Scientist: The target is a copper-binding protein from Sphingomonas: MTTKSIIIAGTALLLAPGSTTAWAQSAKPAAAAKVGTGAGTITALDTRAGTVTIKHGAIPAIGWPAMTMTFRASPPTLLKNLRTGQRVGFTAKAQGMNAEVTAIRPQ

The starting design is a 67-residue minibinder: SVEELYKFVLSFLEEIRKEARSPYDRIQAENAIQMLKALADHEEKLREILEFARSLREKVRRDNASQ

This is the structural model for those sequences.
């Protein structure tokens, strides 16, 4: 016979208040990601990590100059048929220095 | 000077990249280094990158301390 499941709305449970974090949660309205379309050449792929490094032209919609950036592919299967040296068009989603591609294809 | 600020921020980010155990944090440090190189003459942008680097370092040290 099992004890009763006294699942109580423990409520905030106990998290020690404060330990969390004003710094991350309250202040990041800029957590909204910026999305833009870019083009460039793949200079590296890491399919185990799900990342692609692209030397790209400017992406004005997210405020980036021409540079070389490493993106996580979301989902990682986007990288399946790509190779270093390919020219690609891609959709970037940037949130601070966090960079993702959500679409990528050879040009 | 802007050059001294650039060298400081670059060195700071390189140390974060070495200390970070998370691939995500290493990528963020590497991307910040690339942004720094692309914007080297823009003091205001260098200071924005420095602020990001300070936040990233705190996270990395917190993660390392909990392991």

Where do they meet?

Colleague: Mostly along the binder's second helix, which lies against the target's Trp64, Pro65, the strand from Met67 to Arg72, and Met97 and Asn98. The structures and outcomes here are all computed predictions, untested by experiment.

Scientist: Take phenylalanine in place of Met35, which packs against target Trp64, Met67 and Met97, and tyrosine in place of Phe52, which meets Met97 from the third helix. Is that a predicted improvement?

Colleague: Yes, and it becomes the parent for further swaps. The pose shifts, Phe35 also reaches target Met69, and binder Ile49 meets target Met97. An aromatic ring plausibly suits this methionine-rich patch, though either swap could be responsible.

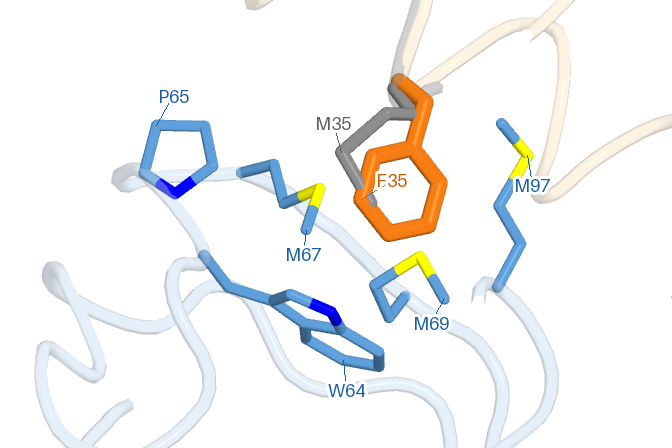
Phenylalanine in place of Met35 beside target Trp64, Met67, Met69 and Met97, with the old side chain gray, the new orange and target residues blue. Throughout, dashed lines are the polar contacts of just the one model drawn; the text goes by what most predictions agree on, which may be fewer bonds.

Scientist: Do arginine in place of Pro23 and histidine in place of Asp25, both early in the second helix without steady contacts, improve modelled recognition?

Colleague: Yes, and both carry forward. Arg23 forms a salt bridge with target Asp46 while His25 finds no partner, so charge pairing is the likelier explanation.

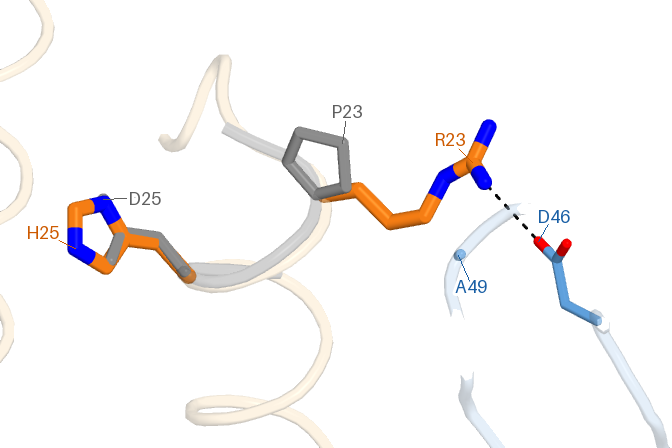
Arginine in place of Pro23 and histidine in place of Asp25, with target Asp46 and Ala49.

Scientist: Binder Asn31 packs against target Met69 and hydrogen-bonds to the Thr70 backbone, while binder Gln34 grazes that strand. With phenylalanine in place of Asn31 and isoleucine in place of Gln34, is the predicted hold firmer?

Colleague: No, far less firm, and no reliable pose emerges. Neither new side chain can hydrogen-bond to the strand, which may explain it.

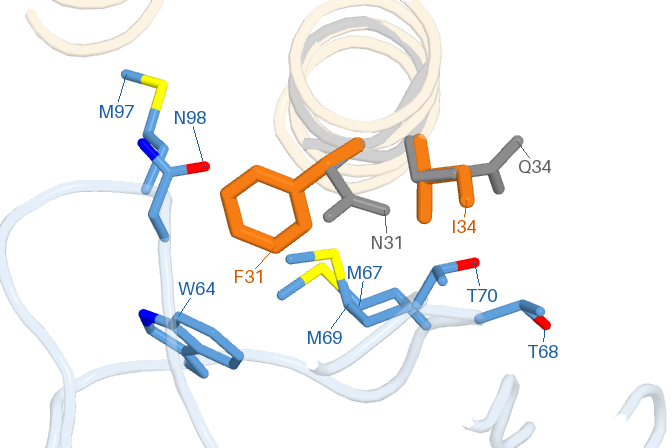
Phenylalanine in place of Asn31 and isoleucine in place of Gln34, overlaid on the parent's pose beside target Thr68, Met69 and Thr70.

Scientist: Try proline in place of Phe35 on the methionine patch, glycine in place of Ala38 against target Pro65, arginine in place of Glu48, which grazes target Met97, and aspartate in place of noncontacting Glu51. Are these swaps predicted to strengthen binding?

Colleague: No, they are expected to weaken it greatly, with the pose uncertain. Proline and glycine may destabilize the contact helix.

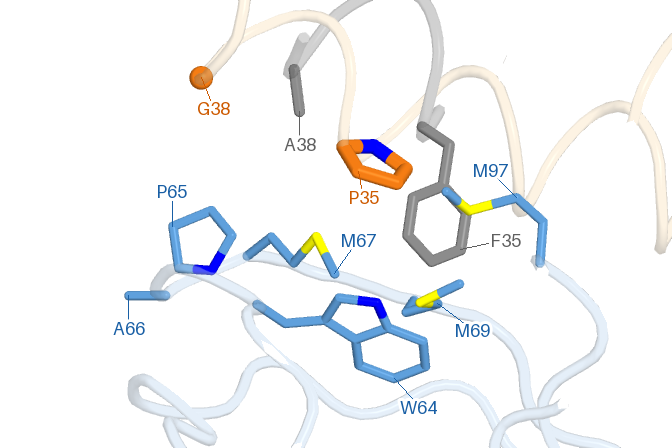
Proline in place of Phe35 and glycine in place of Ala38, near target Trp64, Pro65 and Met67.

Scientist: Now lysine in place of Arg23, asparagine in place of Phe35, alanine in place of Leu39 and glutamate in place of Tyr52. The originals respectively meet target Asp46, the patch, Pro65, and Met97 plus Asn98, the last by a hydrogen bond. Is predicted binding worse?

Colleague: Yes, far worse. Lys23 keeps the salt bridge, but Asn35 only skims the patch and Ala39 loses contact. Reduced hydrophobic packing is the likely cost.

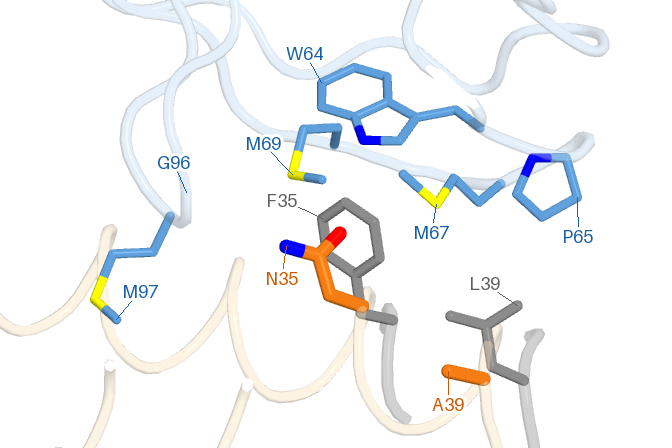
Asparagine in place of Phe35 and alanine in place of Leu39, near target Trp64, Pro65 and Met97.

Scientist: Consider aspartate in place of strand-bound Asn31, methionine in place of Phe35 on the patch, methionine in place of Leu39 against target Pro65, and glycine in place of noncontacting Glu51. Is that a predicted gain?

Colleague: No, a loss. Asp31 keeps the backbone bond, but the pose shifts, breaking the links to target Asp46 and Asn98. New contacts with target Trp23 and Thr68 apparently cannot compensate.

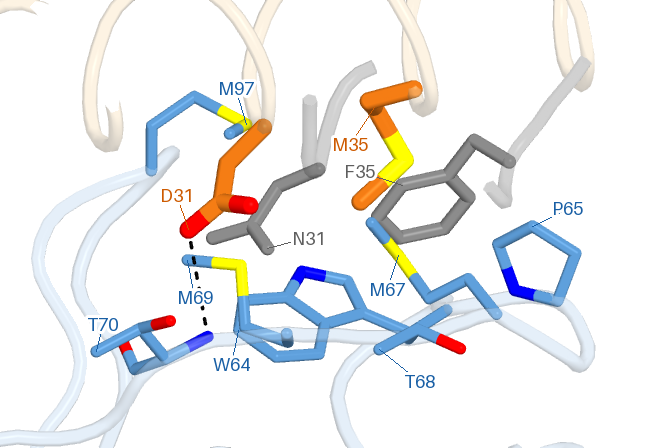
Methionine in place of Phe35 and aspartate in place of Asn31, near target Met67, Met69 and Thr70.

Scientist: Is a variant with alanine in place of Asn31 and histidine in place of Tyr52, the hydrogen-bond partners of target Thr70 and Asn98, a predicted improvement?

Colleague: No, a large regression, without a dependable pose. Alanine cannot make the side-chain bond to the strand, though histidine may contribute too.

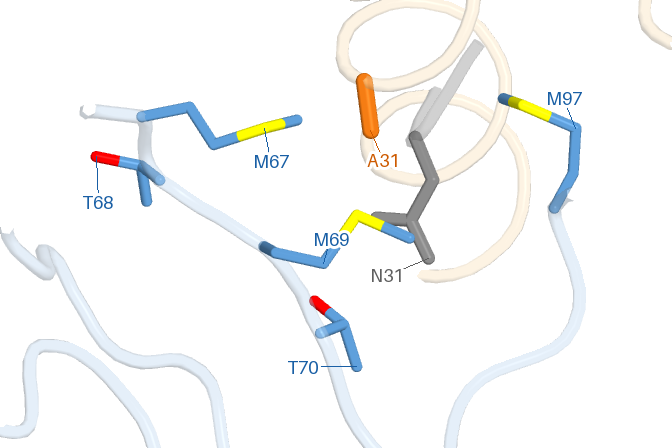
Alanine in place of Asn31, near target Met69 and Thr70.

Scientist: Take glutamate in place of Tyr24, asparagine in place of Gln34 and, in the loop, glycine in place of Asp41 and aspartate in place of His42. In this parent Gln34 grazes the strand and the others lack steady contacts. Does modelled recognition improve?

Colleague: Yes, and this is the new parent. Glu24 forms a salt bridge with target Arg72, and Asn34 hydrogen-bonds to the target's Thr68 backbone. Both plausibly help anchor the helix.

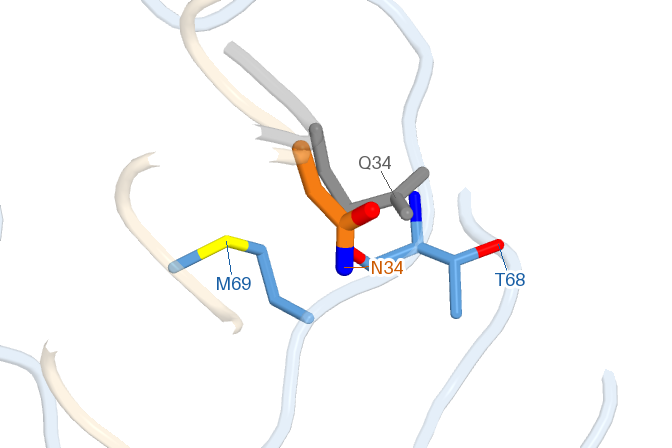
Asparagine in place of Gln34, near target Thr68 and Met69.

Scientist: Suppose histidine in place of Arg23, now bonded to target Asp46 and Thr51, and leucine in place of Gln28, which brushes target Asn98. Add tyrosine in place of both Ala38 and Leu39, against target Pro65. Is the predicted hold firmer?

Colleague: No, far less firm. His23 rests on target Ala49 without a salt bridge, Tyr39 loses contact, and binder Tyr52 loses its hydrogen bond. These losses probably add up.

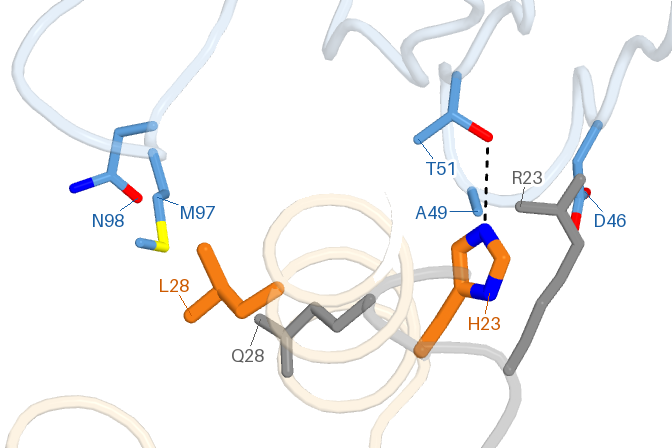
Histidine in place of Arg23 and leucine in place of Gln28, near target Asp46, Ala49 and Asn98.

Scientist: What about glutamine in place of Arg23, serine in place of Asn31 and tryptophan in place of Phe35, the partners of target Asp46, Thr70 and the patch? Is that expected to strengthen binding?

Colleague: No, predicted binding is far weaker. There is no trustworthy pose to interpret, but serine may be too short to reach the strand.

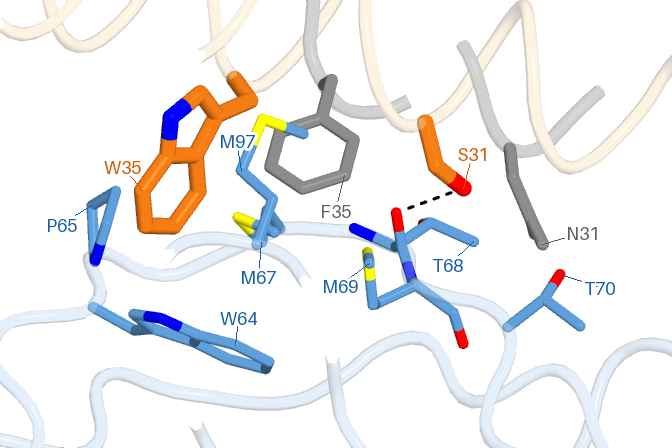
Tryptophan in place of Phe35 and serine in place of Asn31, near target Trp64, Met69 and Thr70.

Scientist: Try aspartate in place of Glu24, paired with target Arg72, phenylalanine in place of Ala32, which brushes target Met97, and methionine in place of Phe35 on the patch. Is predicted binding worse?

Colleague: Yes, far worse. Phe32 packs against target Met97, but the pose shifts, the Arg72 bridge disappears and Met35 covers less of the patch. Added bulk at 32 may displace the helix.

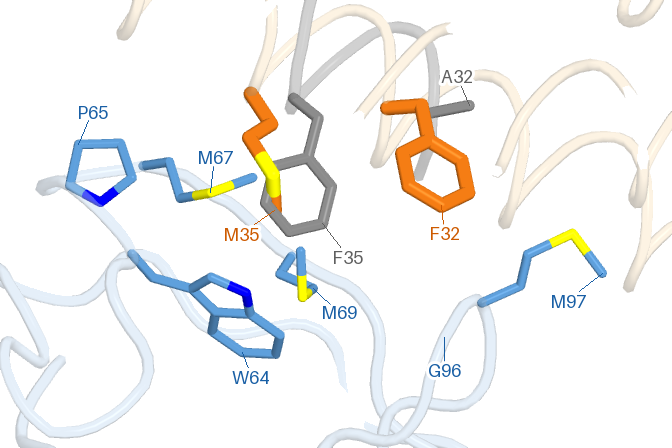
Methionine in place of Phe35 and phenylalanine in place of Ala32, near target Trp64, Met67 and Met97.

Scientist: Now serine in place of both Asn34 on the strand and Phe35 on the patch, with glycine in place of Ile49 and phenylalanine in place of Tyr52, both against target Met97. Should we expect a gain?

Colleague: No, a large predicted loss, with no reliable placement. Shrinking positions 35 and 49 probably removes too much hydrophobic surface.

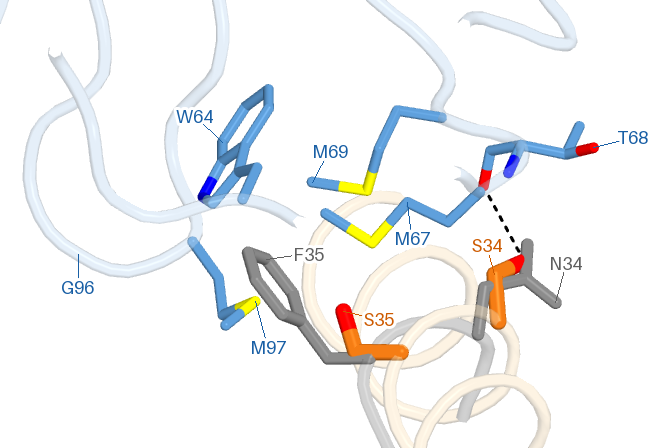
Serine in place of both Phe35 and Asn34, near target Trp64, Thr68 and Met97.

Scientist: Take glutamine in place of Arg23, aspartate in place of Glu24 and tryptophan in place of Phe35, which meet target Asp46, Arg72 and the patch. Is that a modelled improvement?

Colleague: No, predicted binding is about the same, so the parent stays. Gln23 only brushes target Asp46, Asp24 keeps its bridge, and Trp35 covers the patch and bonds to the target's Met97 backbone. Gains may offset losses. Glutamine and tryptophan also accompany Ser31 in the earlier variant, which casts suspicion on that serine.

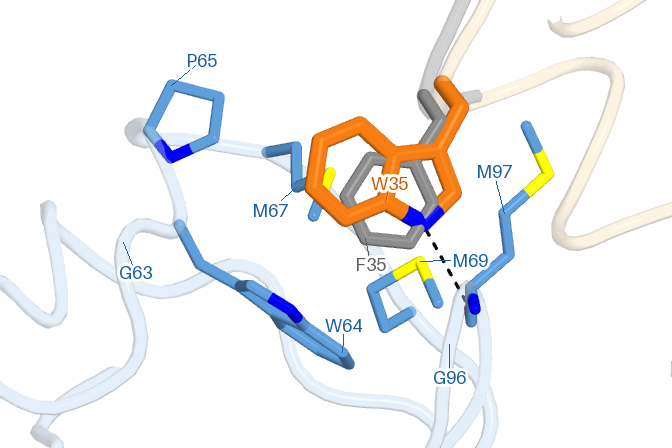
Tryptophan in place of Phe35, near target Trp64, Met67, Met69 and Met97.

Scientist: Suppose aspartate in place of Gln28, which brushes target Asn98, lysine in place of Ala38 and methionine in place of Leu39, both against target Pro65, and leucine in place of Ile49 on target Met97. Is the modelled hold firmer?

Colleague: No, far less firm. Asp28 pairs with target Arg72 and Lys38 bonds to the target's Ala66 backbone, while binder Tyr52 loses its hydrogen bond. The contacts don't explain so large a drop.

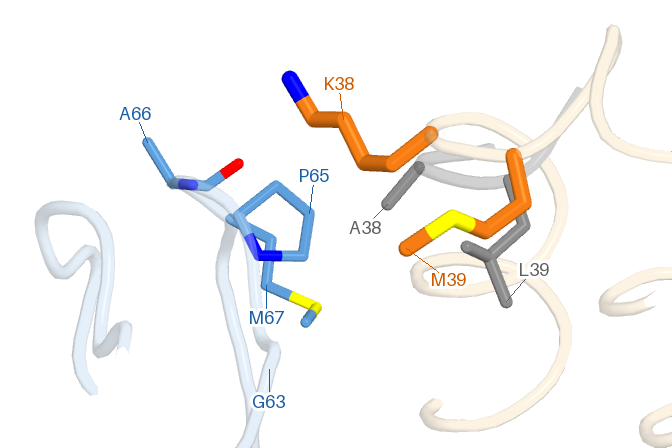
Lysine in place of Ala38 and methionine in place of Leu39, near target Pro65, Ala66 and Met67.

Scientist: Consider arginine in place of Asn34, bonded to target Thr68, histidine in place of noncontacting Glu44, and aspartate in place of Tyr52, against target Met97 and Asn98. Is this predicted to strengthen binding?

Colleague: No, it is expected to weaken it. Arg34 bonds to target Thr70, but binder Phe35 and Ile49 both leave target Met97. Poorer packing there may outweigh the new bond.

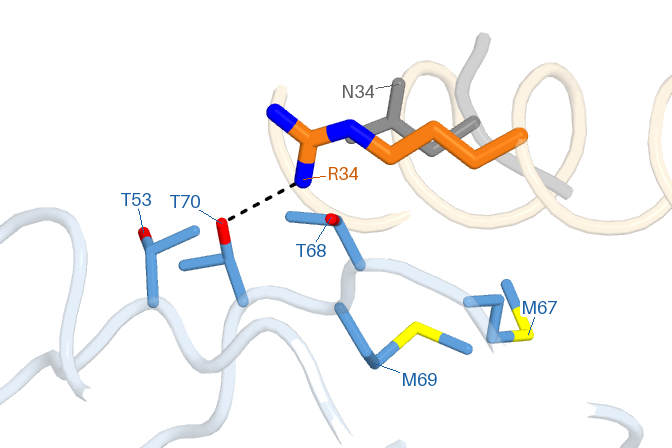
Arginine in place of Asn34, near target Thr68 and Thr70.

Scientist: Try tyrosine in place of Phe35 on the patch, alanine in place of Leu39 against target Pro65, aspartate in place of noncontacting Glu44, and glutamine in place of Glu48, which grazes target Met97. Is predicted binding worse?

Colleague: Yes, worse. Tyr35 reaches target Pro65 but loses Trp64 and Met69, and Ala39 loses contact. The added hydroxyl may fit this nonpolar patch poorly.

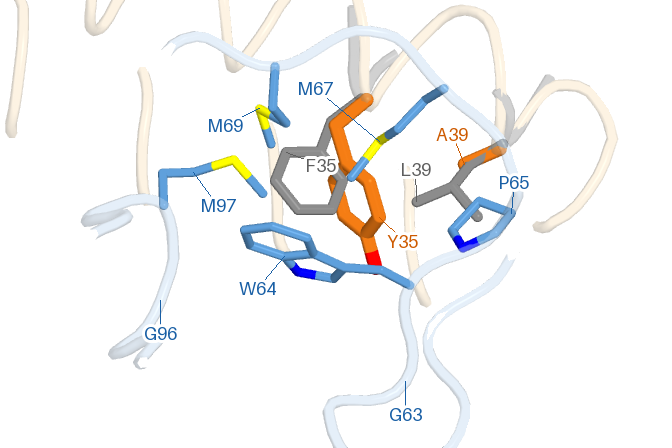
Tyrosine in place of Phe35 and alanine in place of Leu39, near target Trp64, Pro65 and Met69.

Scientist: Now tyrosine in place of Ile27, isoleucine in place of Asn34 and methionine in place of Ile49, which meet target Thr70, Thr68 and Met97, plus alanine in place of noncontacting Glu44. Is that a predicted gain?

Colleague: No, a large loss, and the pose is unresolved. Crowding at 27 and removing the amide at 34 are possible causes.

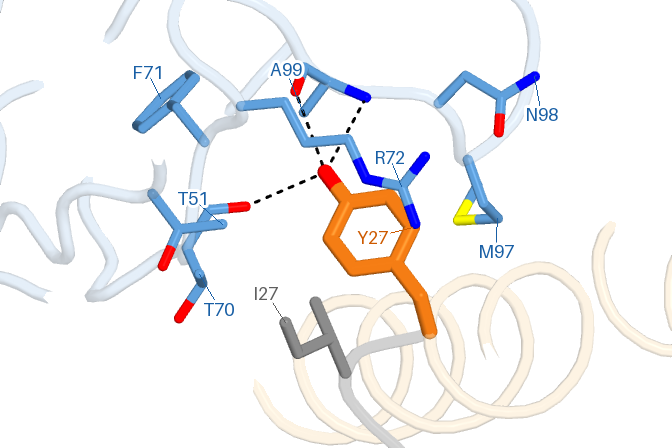
Tyrosine in place of Ile27, near target Thr70 and Arg72.

Scientist: Is leucine in place of Ala38, against target Pro65 and Met67, with arginine in place of Glu48, which grazes target Met97, a predicted improvement?

Colleague: No, a large regression, with no convincing pose. Leucine may be too bulky, but Arg48 also accompanies the earlier glycine at 38, so it could be responsible.

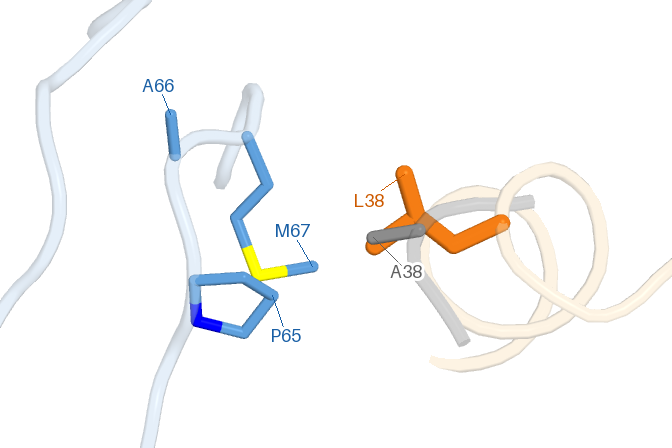
Leucine in place of Ala38, near target Pro65, Ala66 and Met67.

Scientist: In the loops, take glycine in place of Ser22, serine in place of Leu39 and proline in place of Ala40. Only Leu39 has a steady contact, with target Pro65. Does modelled recognition improve?

Colleague: Yes, and these swaps are kept. Ser39 only brushes target Pro65, while binder Phe35 trades target Met69 for Pro65. The contacts don't explain the gain; altered loop geometry might.

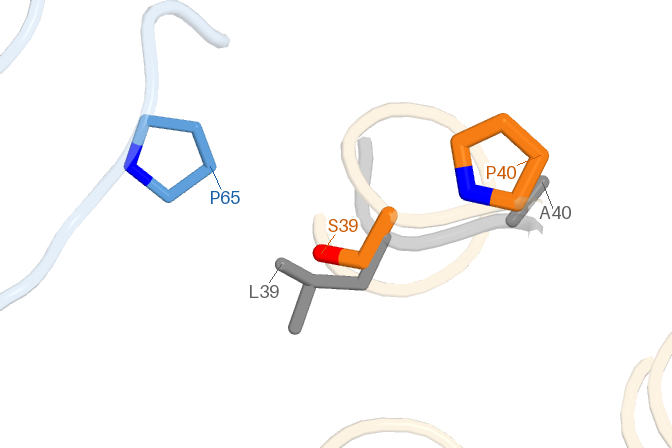
Serine in place of Leu39 and proline in place of Ala40, with target Pro65.

Scientist: Which design is best overall?

Colleague: That last variant, predicted to bind far better than the start: SVEELYKFVLSFLEEIRKEARGREHRIQAENAINFLKASPGDEEKLREILEYARSLREKVRRDNASQ

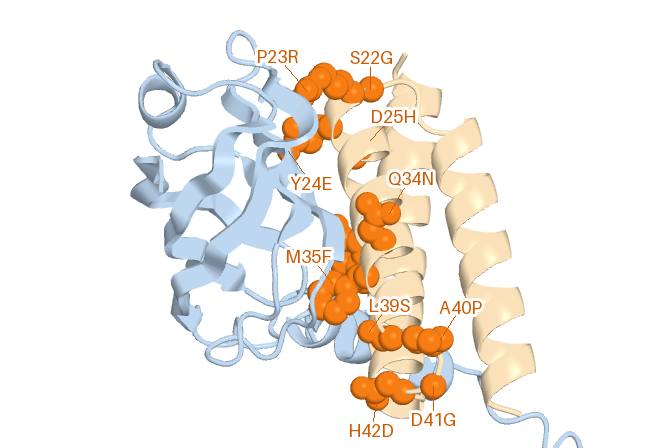
The final complex, with the target pale blue, the binder pale orange and side chains that differ from the start as orange spheres.

Scientist: So what does this target want?

Colleague: The predictions favor a helix with phenylalanine at 35, or perhaps tryptophan, on the methionine patch. Binder Ala38 fits against target Pro65 and Met67, while binder Ile49 and Tyr52 cover target Met97, the tyrosine also bonding to Asn98. Asparagines at 31 and 34 bond to the target's strand backbone, with binder Ile27 packed alongside. Arginine at 23 and glutamate at 24 complement target Asp46 and Arg72.

They disfavor variants that replace Asn31, put small or helix-breaking residues at 35, or add bulk at 27, 32 or 38. Every swap comes in a group, so each single-position preference remains an inference.